The target is the thiamine biosynthesis protein ThiS from Helicobacter.

Target sequence: MSGHILLNGKDYEIDEQVTILSLIKKLNITHKAMAIAVNTQVVKKPLWESYILQNGDEVEILDFVGGG

Starting minibinder sequence: SKEKKRIKKTILETLKEYKEYFDDFEKDLKALYKKSGGADRKEYKSQIKIVKHTKRKVKNIHDNVDFYVNRLASQGLGSEQDVVRYLIRELAAN

Modelled complex:
């Protein structure tokens, strides 16, 4: 089963059990992501590998300048 | 107004959270830089500069908070998610 998140304000389809880390790897921004907030809460980097995204989550990614 | 006070509270709380996050991130990067060599060292130095720049943006938004409150209110953007999305975009701007 798949779901959808809001990623930086745009709809984005996700597979089951997508973690924050797997998402940013798929987006090829692992080295560029400085901060990630889910539903207004910043998620600390050590938690990215275990944080499972849910259908309807609002994800905001701040990347390093020039990585846009 | 009551809406503007709520927006301001949200901005200030969000900025405090981001300042703490980036303070910790800078500390971690500096430790990595100290132990590193070669290409890794150059990358950590670059990341530290960017984090410092981002922290200056956080401080600047804080110092000009009423401007951002008025701007958000004028756009009808008062929810916590609206404020956070707006602030992330401001921090990403160059």
């Amino acid at each position: 089963m798949s779901g959808h998140i809001l990623l930086n304000g745009k709809d984005y389809e996700i597979d089951e059990q997508v973690t924050i880390l797997s998402l940013i790897k798929k987006l090829n921004i692992t080295h560029k992501a400085m901060a990630i907030a889910v539903n207004t809460q910043v998620v600390k980097k050590p938690l990215w590998e275990s944080y499972i995204l849910q259908n309807g989550d609002e994800v905001e990614i701040l990347d390093f300048v020039g990585g846009g | 107004s009551k809406e503007k006070k709520r927006i301001k509270k949200t901005i200030l709380e969000t900025l405090k959270e981001y300042k703490e996050y980036f303070d910790d991130f800078e500390k971690d990067l500096k430790a990595l830089y100290k132990k590193s060599g070669g290409a890794d060292r150059k990358e950590y130095k670059s990341q530290i500069k960017i984090v410092k720049h981002t922290k200056r943006k956080v401080k600047n938004i804080h110092d000009n908070v009423d401007f951002y409150v008025n701007r958000l209110a004028s756009q009808g953007l008062g929810s916590e998610q609206d404020v956070v999305r707006y602030l992330i975009r401001e921090l990403a701007a160059n």

Every statement about binding here is a prediction drawn from a modelled interface, with structures and outcomes alike computed rather than measured.

What does Ile50→Ser do to the starting design, our first template, where Ile50 of the binder's second helix rests against the target's Met34 and Phe64? Predicted binding is essentially unchanged. Serine keeps the contact with Phe64, gives up Met34 and forms a hydrogen bond to the backbone of the target's Val65. The new bond may offset the lost hydrophobic packing. The template keeps isoleucine.

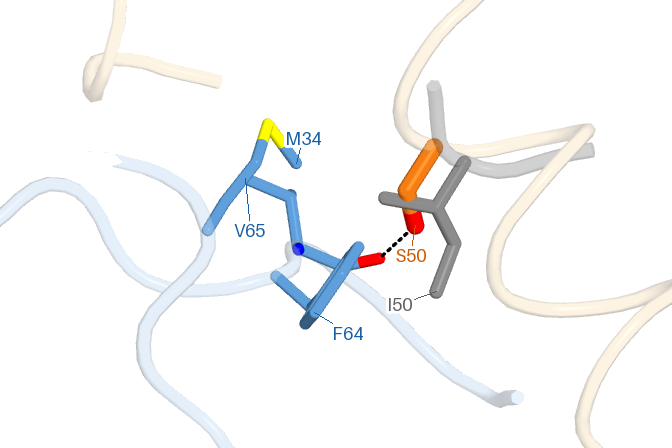
Ile50→Ser is shown with the old side chain in gray, the new one in orange and the target's Met34, Phe64 and Val65 in blue. Each close-up shows one of several predicted models, with close polar atoms joined by dashes; a bond that most other predictions lack is treated as absent in the text.

How about Gln81→Lys + Ile88→Phe in the third helix, where Gln81 touches the target's Thr40 and Glu58, and Ile88 only its Glu60? The modelled interface improves, and this mutant becomes the template. Lys81 stays on Thr40 and forms a salt bridge with Glu58, while Phe88 spreads across the target's Ala35, Ile36, Ala37, Val42, Glu60 and Leu62. Among other shifts, the salt bridge to Glu60 passes from the binder's Arg85 to its Arg89. A broad ring plausibly suits this largely nonpolar strand surface, though the two mutations arrive together and neither can take sole credit.

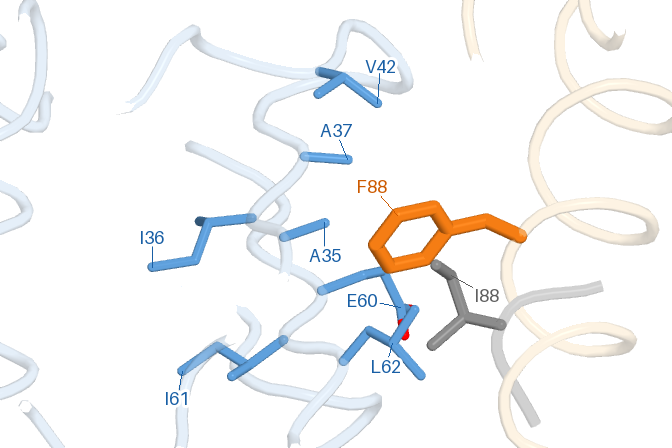
Ile88→Phe is shown with the target's Ala35, Ile36, Ala37, Val42, Glu60, Ile61 and Leu62.

The binder's Gln47, in the second helix, hydrogen-bonds to the backbone of the target's His31 and lies against its Phe64. What follows from Gln47→Tyr? Computed binding goes down, so glutamine stays. Tyrosine makes the same kinds of contact with the same partners, and the contacts therefore do not explain the loss.

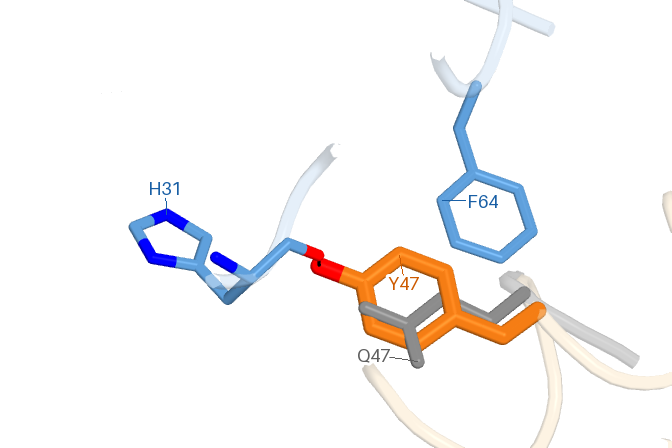
Gln47→Tyr appears beside the target's His31 and Phe64.

What should we expect of Ala92→Leu, given that this third-helix alanine only grazes the target's Leu62, Gly66 and Gly67? The mutation is predicted to destabilize the complex and is dropped. Leucine does settle against Leu62, but the binder's Phe88, a turn away, loses its hold on both Leu62 and the target's Ile36. The larger side chain seems to gain its contact at a neighbor's expense.

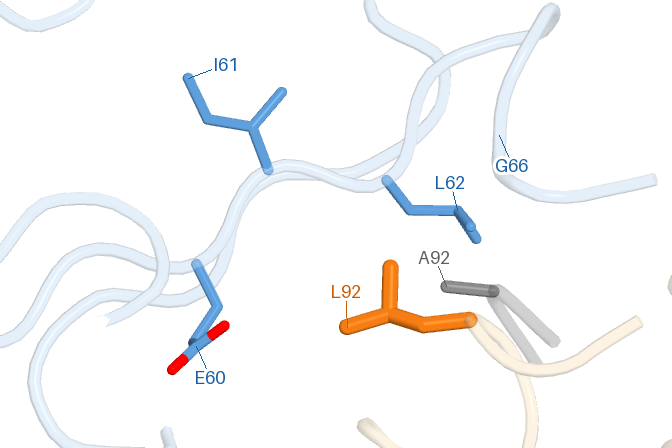
Ala92→Leu is drawn with the target's Glu60, Ile61, Leu62 and Gly66.

In the first helix, the binder's Tyr18 leans on the target's Val42. How does Tyr18→Val fare? The modelled interface deteriorates. Valine hardly reaches Val42, which suggests that hydrophobic character is of little use here without the length to span the gap. Tyrosine remains in the template.

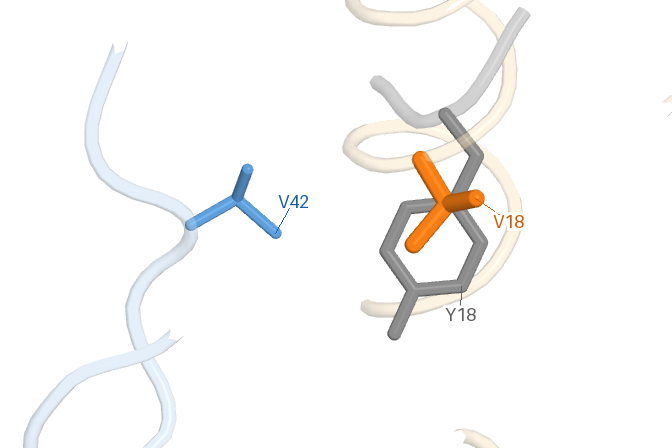
Tyr18→Val is seen next to the target's Val42.

And Phe25→Leu, further along that helix, where the ring meets the target's Met34, Lys45 and Phe64? Predicted binding is improved, and Leu25 joins the template. Leucine itself contacts only Met34, but the binder's Leu29 now reaches Phe64. Perhaps the smaller side chain lets the helix fit more comfortably against this hydrophobic patch, so a residue is best judged together with its neighbors.

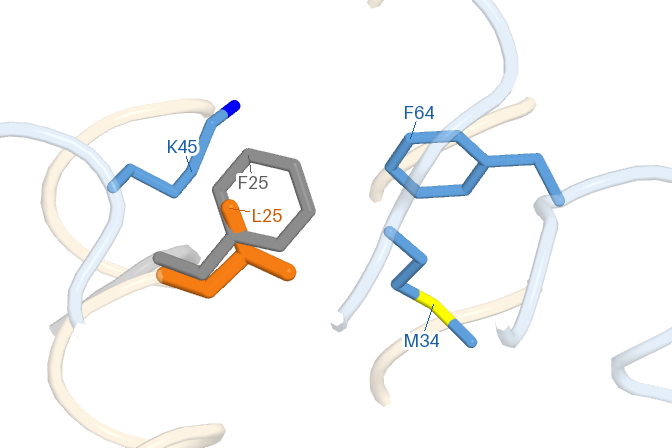
Phe25→Leu is shown with the target's Met34, Lys45 and Phe64.

In the current template, the binder's Lys81 touches the target's Thr40 and no longer shows its salt bridge. What happens if Lys81→Gln restores the original residue? Computed binding stays about level, and lysine is retained. Glutamine only brushes Thr40, so that contact appears to matter little. This also points to Phe88 as the likelier source of the gain in the earlier double mutant.

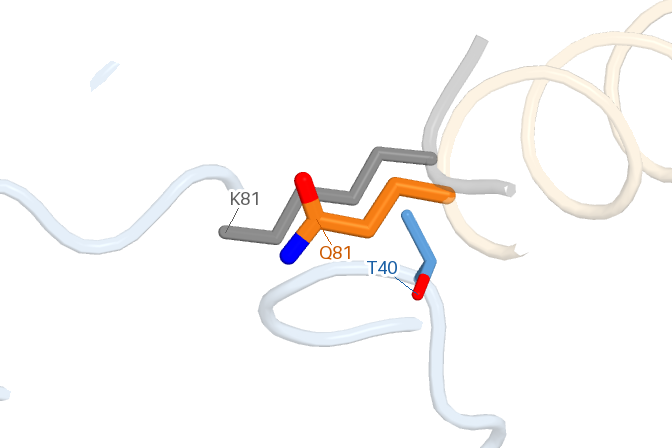
Lys81→Gln appears with the target's Thr40.

What comes of Glu17→Gln + Tyr21→Leu in the first helix? Glu17 scarcely meets the target's Gln41, while Tyr21 hydrogen-bonds to the backbone of the target's Met34 and lies over its Ala35 and Val42. The pair is computed to be strongly unfavorable and is not kept. Gln17 merely skims Val42, Leu21 holds only Ala35, and the binder's Phe88 also loses Val42. Leucine has neither a ring nor a hydroxyl, which makes position 21 the likelier cause, but this mutant does not separate the two changes.

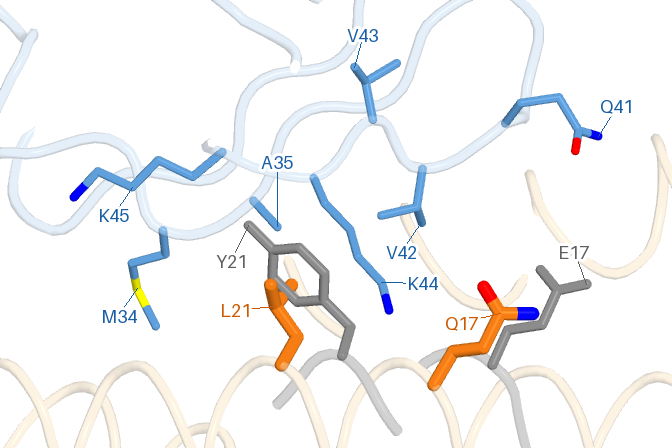
Glu17→Gln + Tyr21→Leu is drawn with the target's Met34, Ala35 and Gln41 through Lys45.

Next door, the binder's Phe22 sits against the target's Met34 and Ala35. Where does Phe22→Ala take us? Predicted binding is sharply reduced, and the template keeps phenylalanine. Alanine makes no lasting contact with the target, and the binder's Ile50 loses Met34 as well. The binder's Tyr21 picks up packing with Met34, and its Tyr18 moves from the target's Val42 to Ala35 and Leu62. Removing the ring probably leaves a hollow that these rearrangements cannot fill.

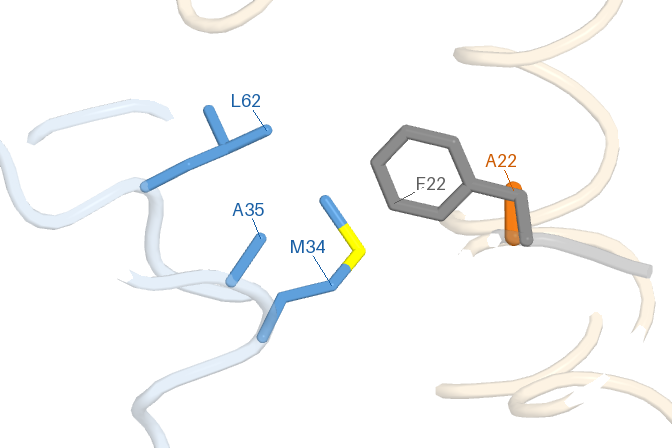
Phe22→Ala is shown alongside the target's Met34, Ala35 and Leu62.

What about Val51→Ala in the second helix, where valine touches the target's Phe64? The modelled interface is about as good as before. Alanine has no stable target contact, but the binder's Leu25 now reaches Phe64. With other binder side chains around that ring, Val51 appears dispensable, although it stays in the template.

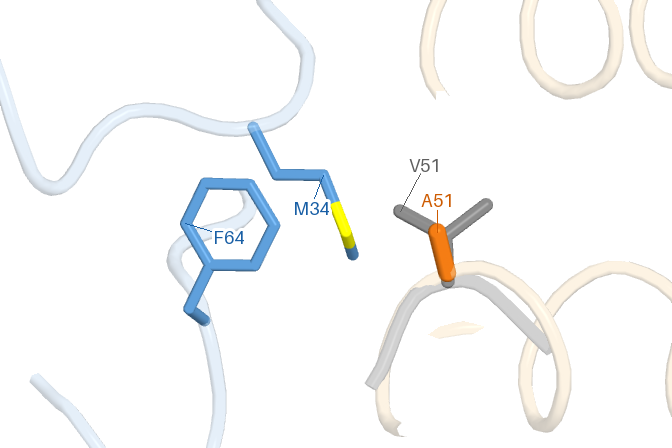
Val51→Ala is seen with the target's Met34 and Phe64.

The binder's Arg85, in the third helix, lies along the target's Glu58 and forms a salt bridge with it. What is the effect of Arg85→Lys? Predicted binding hardly moves, and arginine stays. Lysine preserves the salt bridge without the packing, and the binder's Val51 slips off the target's Phe64. Either positive side chain seems able to serve this acidic partner.

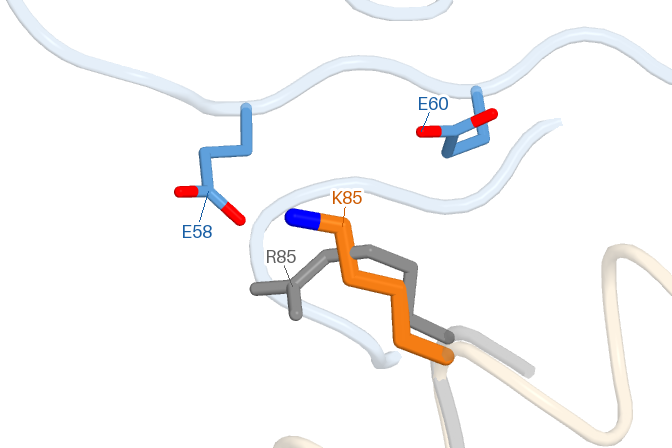
Arg85→Lys is drawn beside the target's Glu58 and Glu60.

How does Val84→Arg play out, one residue earlier, where valine rests on Thr40 in a target loop? It is predicted to stabilize the complex, and the mutant becomes the template. Arginine still lies against Thr40 and adds hydrogen bonds to that residue's backbone and to the target's Gln41. Its long aliphatic stem probably does the job of valine, while its guanidinium group offers donors to a polar loop.

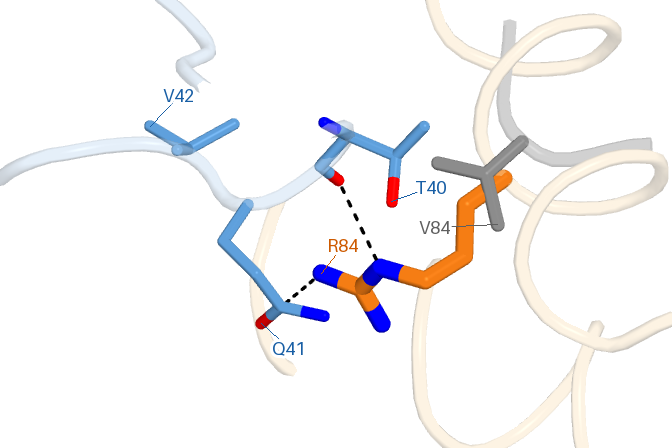
Val84→Arg is shown with the target's Thr40, Gln41 and Val42.

What does Tyr21→Ile do on its own? In this template the binder's tyrosine bonds to the backbone of the target's Met34 and touches its Ala35, Val42 and Lys45. Computed binding goes down, so tyrosine is kept. Isoleucine holds only Val42 and cannot make the hydrogen bond. Some packing is gained elsewhere, but the binder's Gln47 and Arg84 also lose their bonds to the target backbone. Taken with the earlier leucine mutant, this suggests that tyrosine helps seat the binder in a way these aliphatic residues cannot.

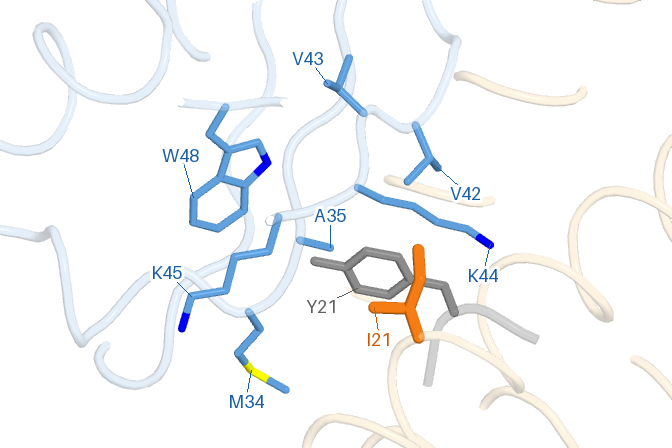
Tyr21→Ile appears with the target's Met34, Ala35, Val42 through Lys45, and Trp48.

Suppose the mutant is His53→Leu + Glu80→Asn, in the second and third helices, where neither residue is in sustained contact with the target. What then? The pair is computed to be roughly neutral and is not carried forward. Neither replacement engages the target, which probably explains why the changes in polarity and charge count for so little.

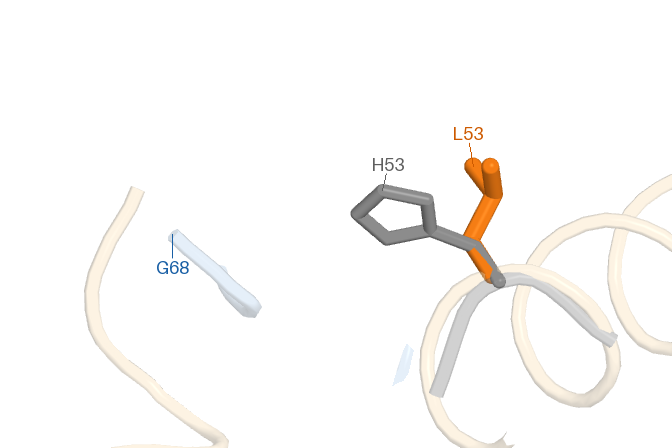
His53→Leu is drawn with the target's Gly68.

How does the complex respond to Phe22→Thr + Arg89→Asn? The binder's Phe22 covers the target's Met34 and Ala35, and its third-helix Arg89 forms salt bridges with the target's Glu58 and Glu60. The modelled interface deteriorates, leaving the template as it is. Thr22 finds no stable partner, Asn89 only grazes Glu60, and the binder's Ile50, Phe88 and Leu91 each lose some packing. The result fits the earlier cost of removing the Phe22 ring, but the lost salt bridges may contribute too.

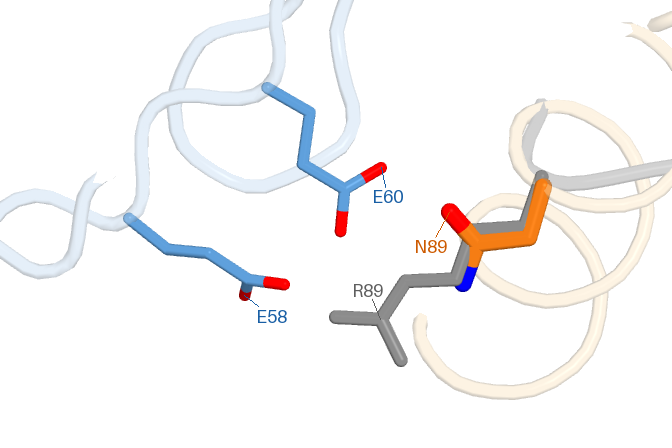
Arg89→Asn is shown beside the target's Glu58 and Glu60.

Near the end of the third helix, the binder's Leu91 nestles against the target's Leu62. What does Leu91→Tyr bring? Predicted binding is reduced, and leucine stays. Tyrosine makes only glancing contact with Leu62, although the binder's Leu25 gains the target's Phe64. The longer, more polar ring may simply fit this spot less well than a compact aliphatic side chain.

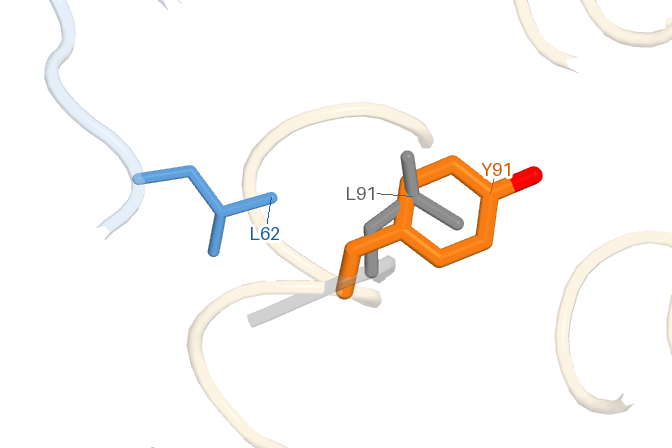
Leu91→Tyr is seen with the target's Leu62.

And what of His53→Lys, given that this second-helix histidine has no regular partner on the target? Computed binding is much the same, and histidine is retained. Lysine finds no partner either, so, as with leucine, the position appears to lie outside the working interface.

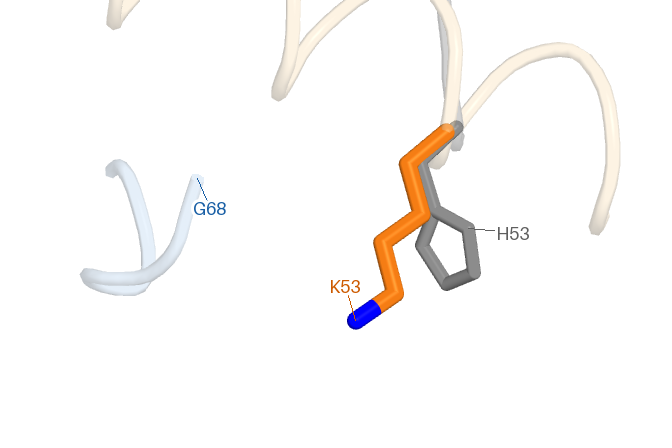
His53→Lys appears with the target's Gly68.

The best design of the series carries Phe25→Leu + Gln81→Lys + Val84→Arg + Ile88→Phe. Its predicted binding is greatly improved over the start, and its interface is modelled with confidence.

Final sequence: SKEKKRIKKTILETLKEYKEYFDDLEKDLKALYKKSGGADRKEYKSQIKIVKHTKRKVKNIHDNVDFYVNRLASQGLGSEKDVRRYLFRELAAN

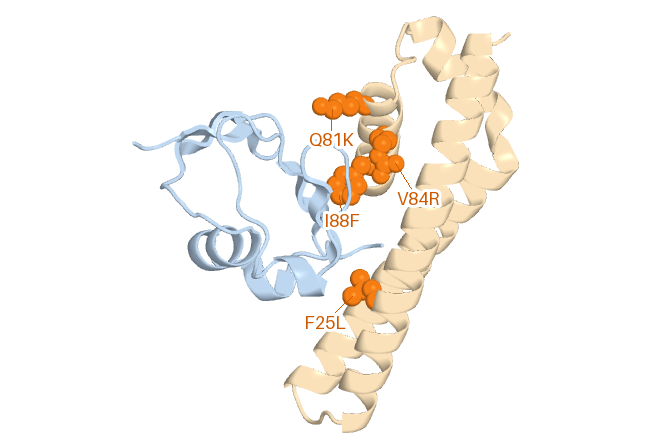
The whole final complex is shown with the target in pale blue, the binder in pale orange and the side chains that differ from the start as orange spheres.

So what does this target want from a binder? The predictions favor aromatic cover for the target's nonpolar surface around Met34, Ala35, Val42 and Leu62. The binder supplies it through Tyr18, Tyr21, Phe22 and Phe88, with Tyr21 also bonding to the target backbone. Around these rings, moderate side chains suit the models: the binder's Leu25, Leu29, Ile50 and Thr54 over the target's Met34 and Phe64, and its Leu91 on the target's Leu62.

At the polar margins, the predictions favor glutamine over tyrosine at binder position 47, and a long hydrogen-bond donor, arginine, at 84 for the target's Thr40 and Gln41. Positive residues at binder positions 85 and 89 complement the target's Glu58 and Glu60, though Arg89 is never changed alone. Binder positions 50, 51, 53, 80 and 81 tolerate the replacements tried. The models argue against trading the binder's rings at 18, 21 and 22 for smaller side chains, and against adding bulk at 91 or 92, where a bigger residue can cost existing packing.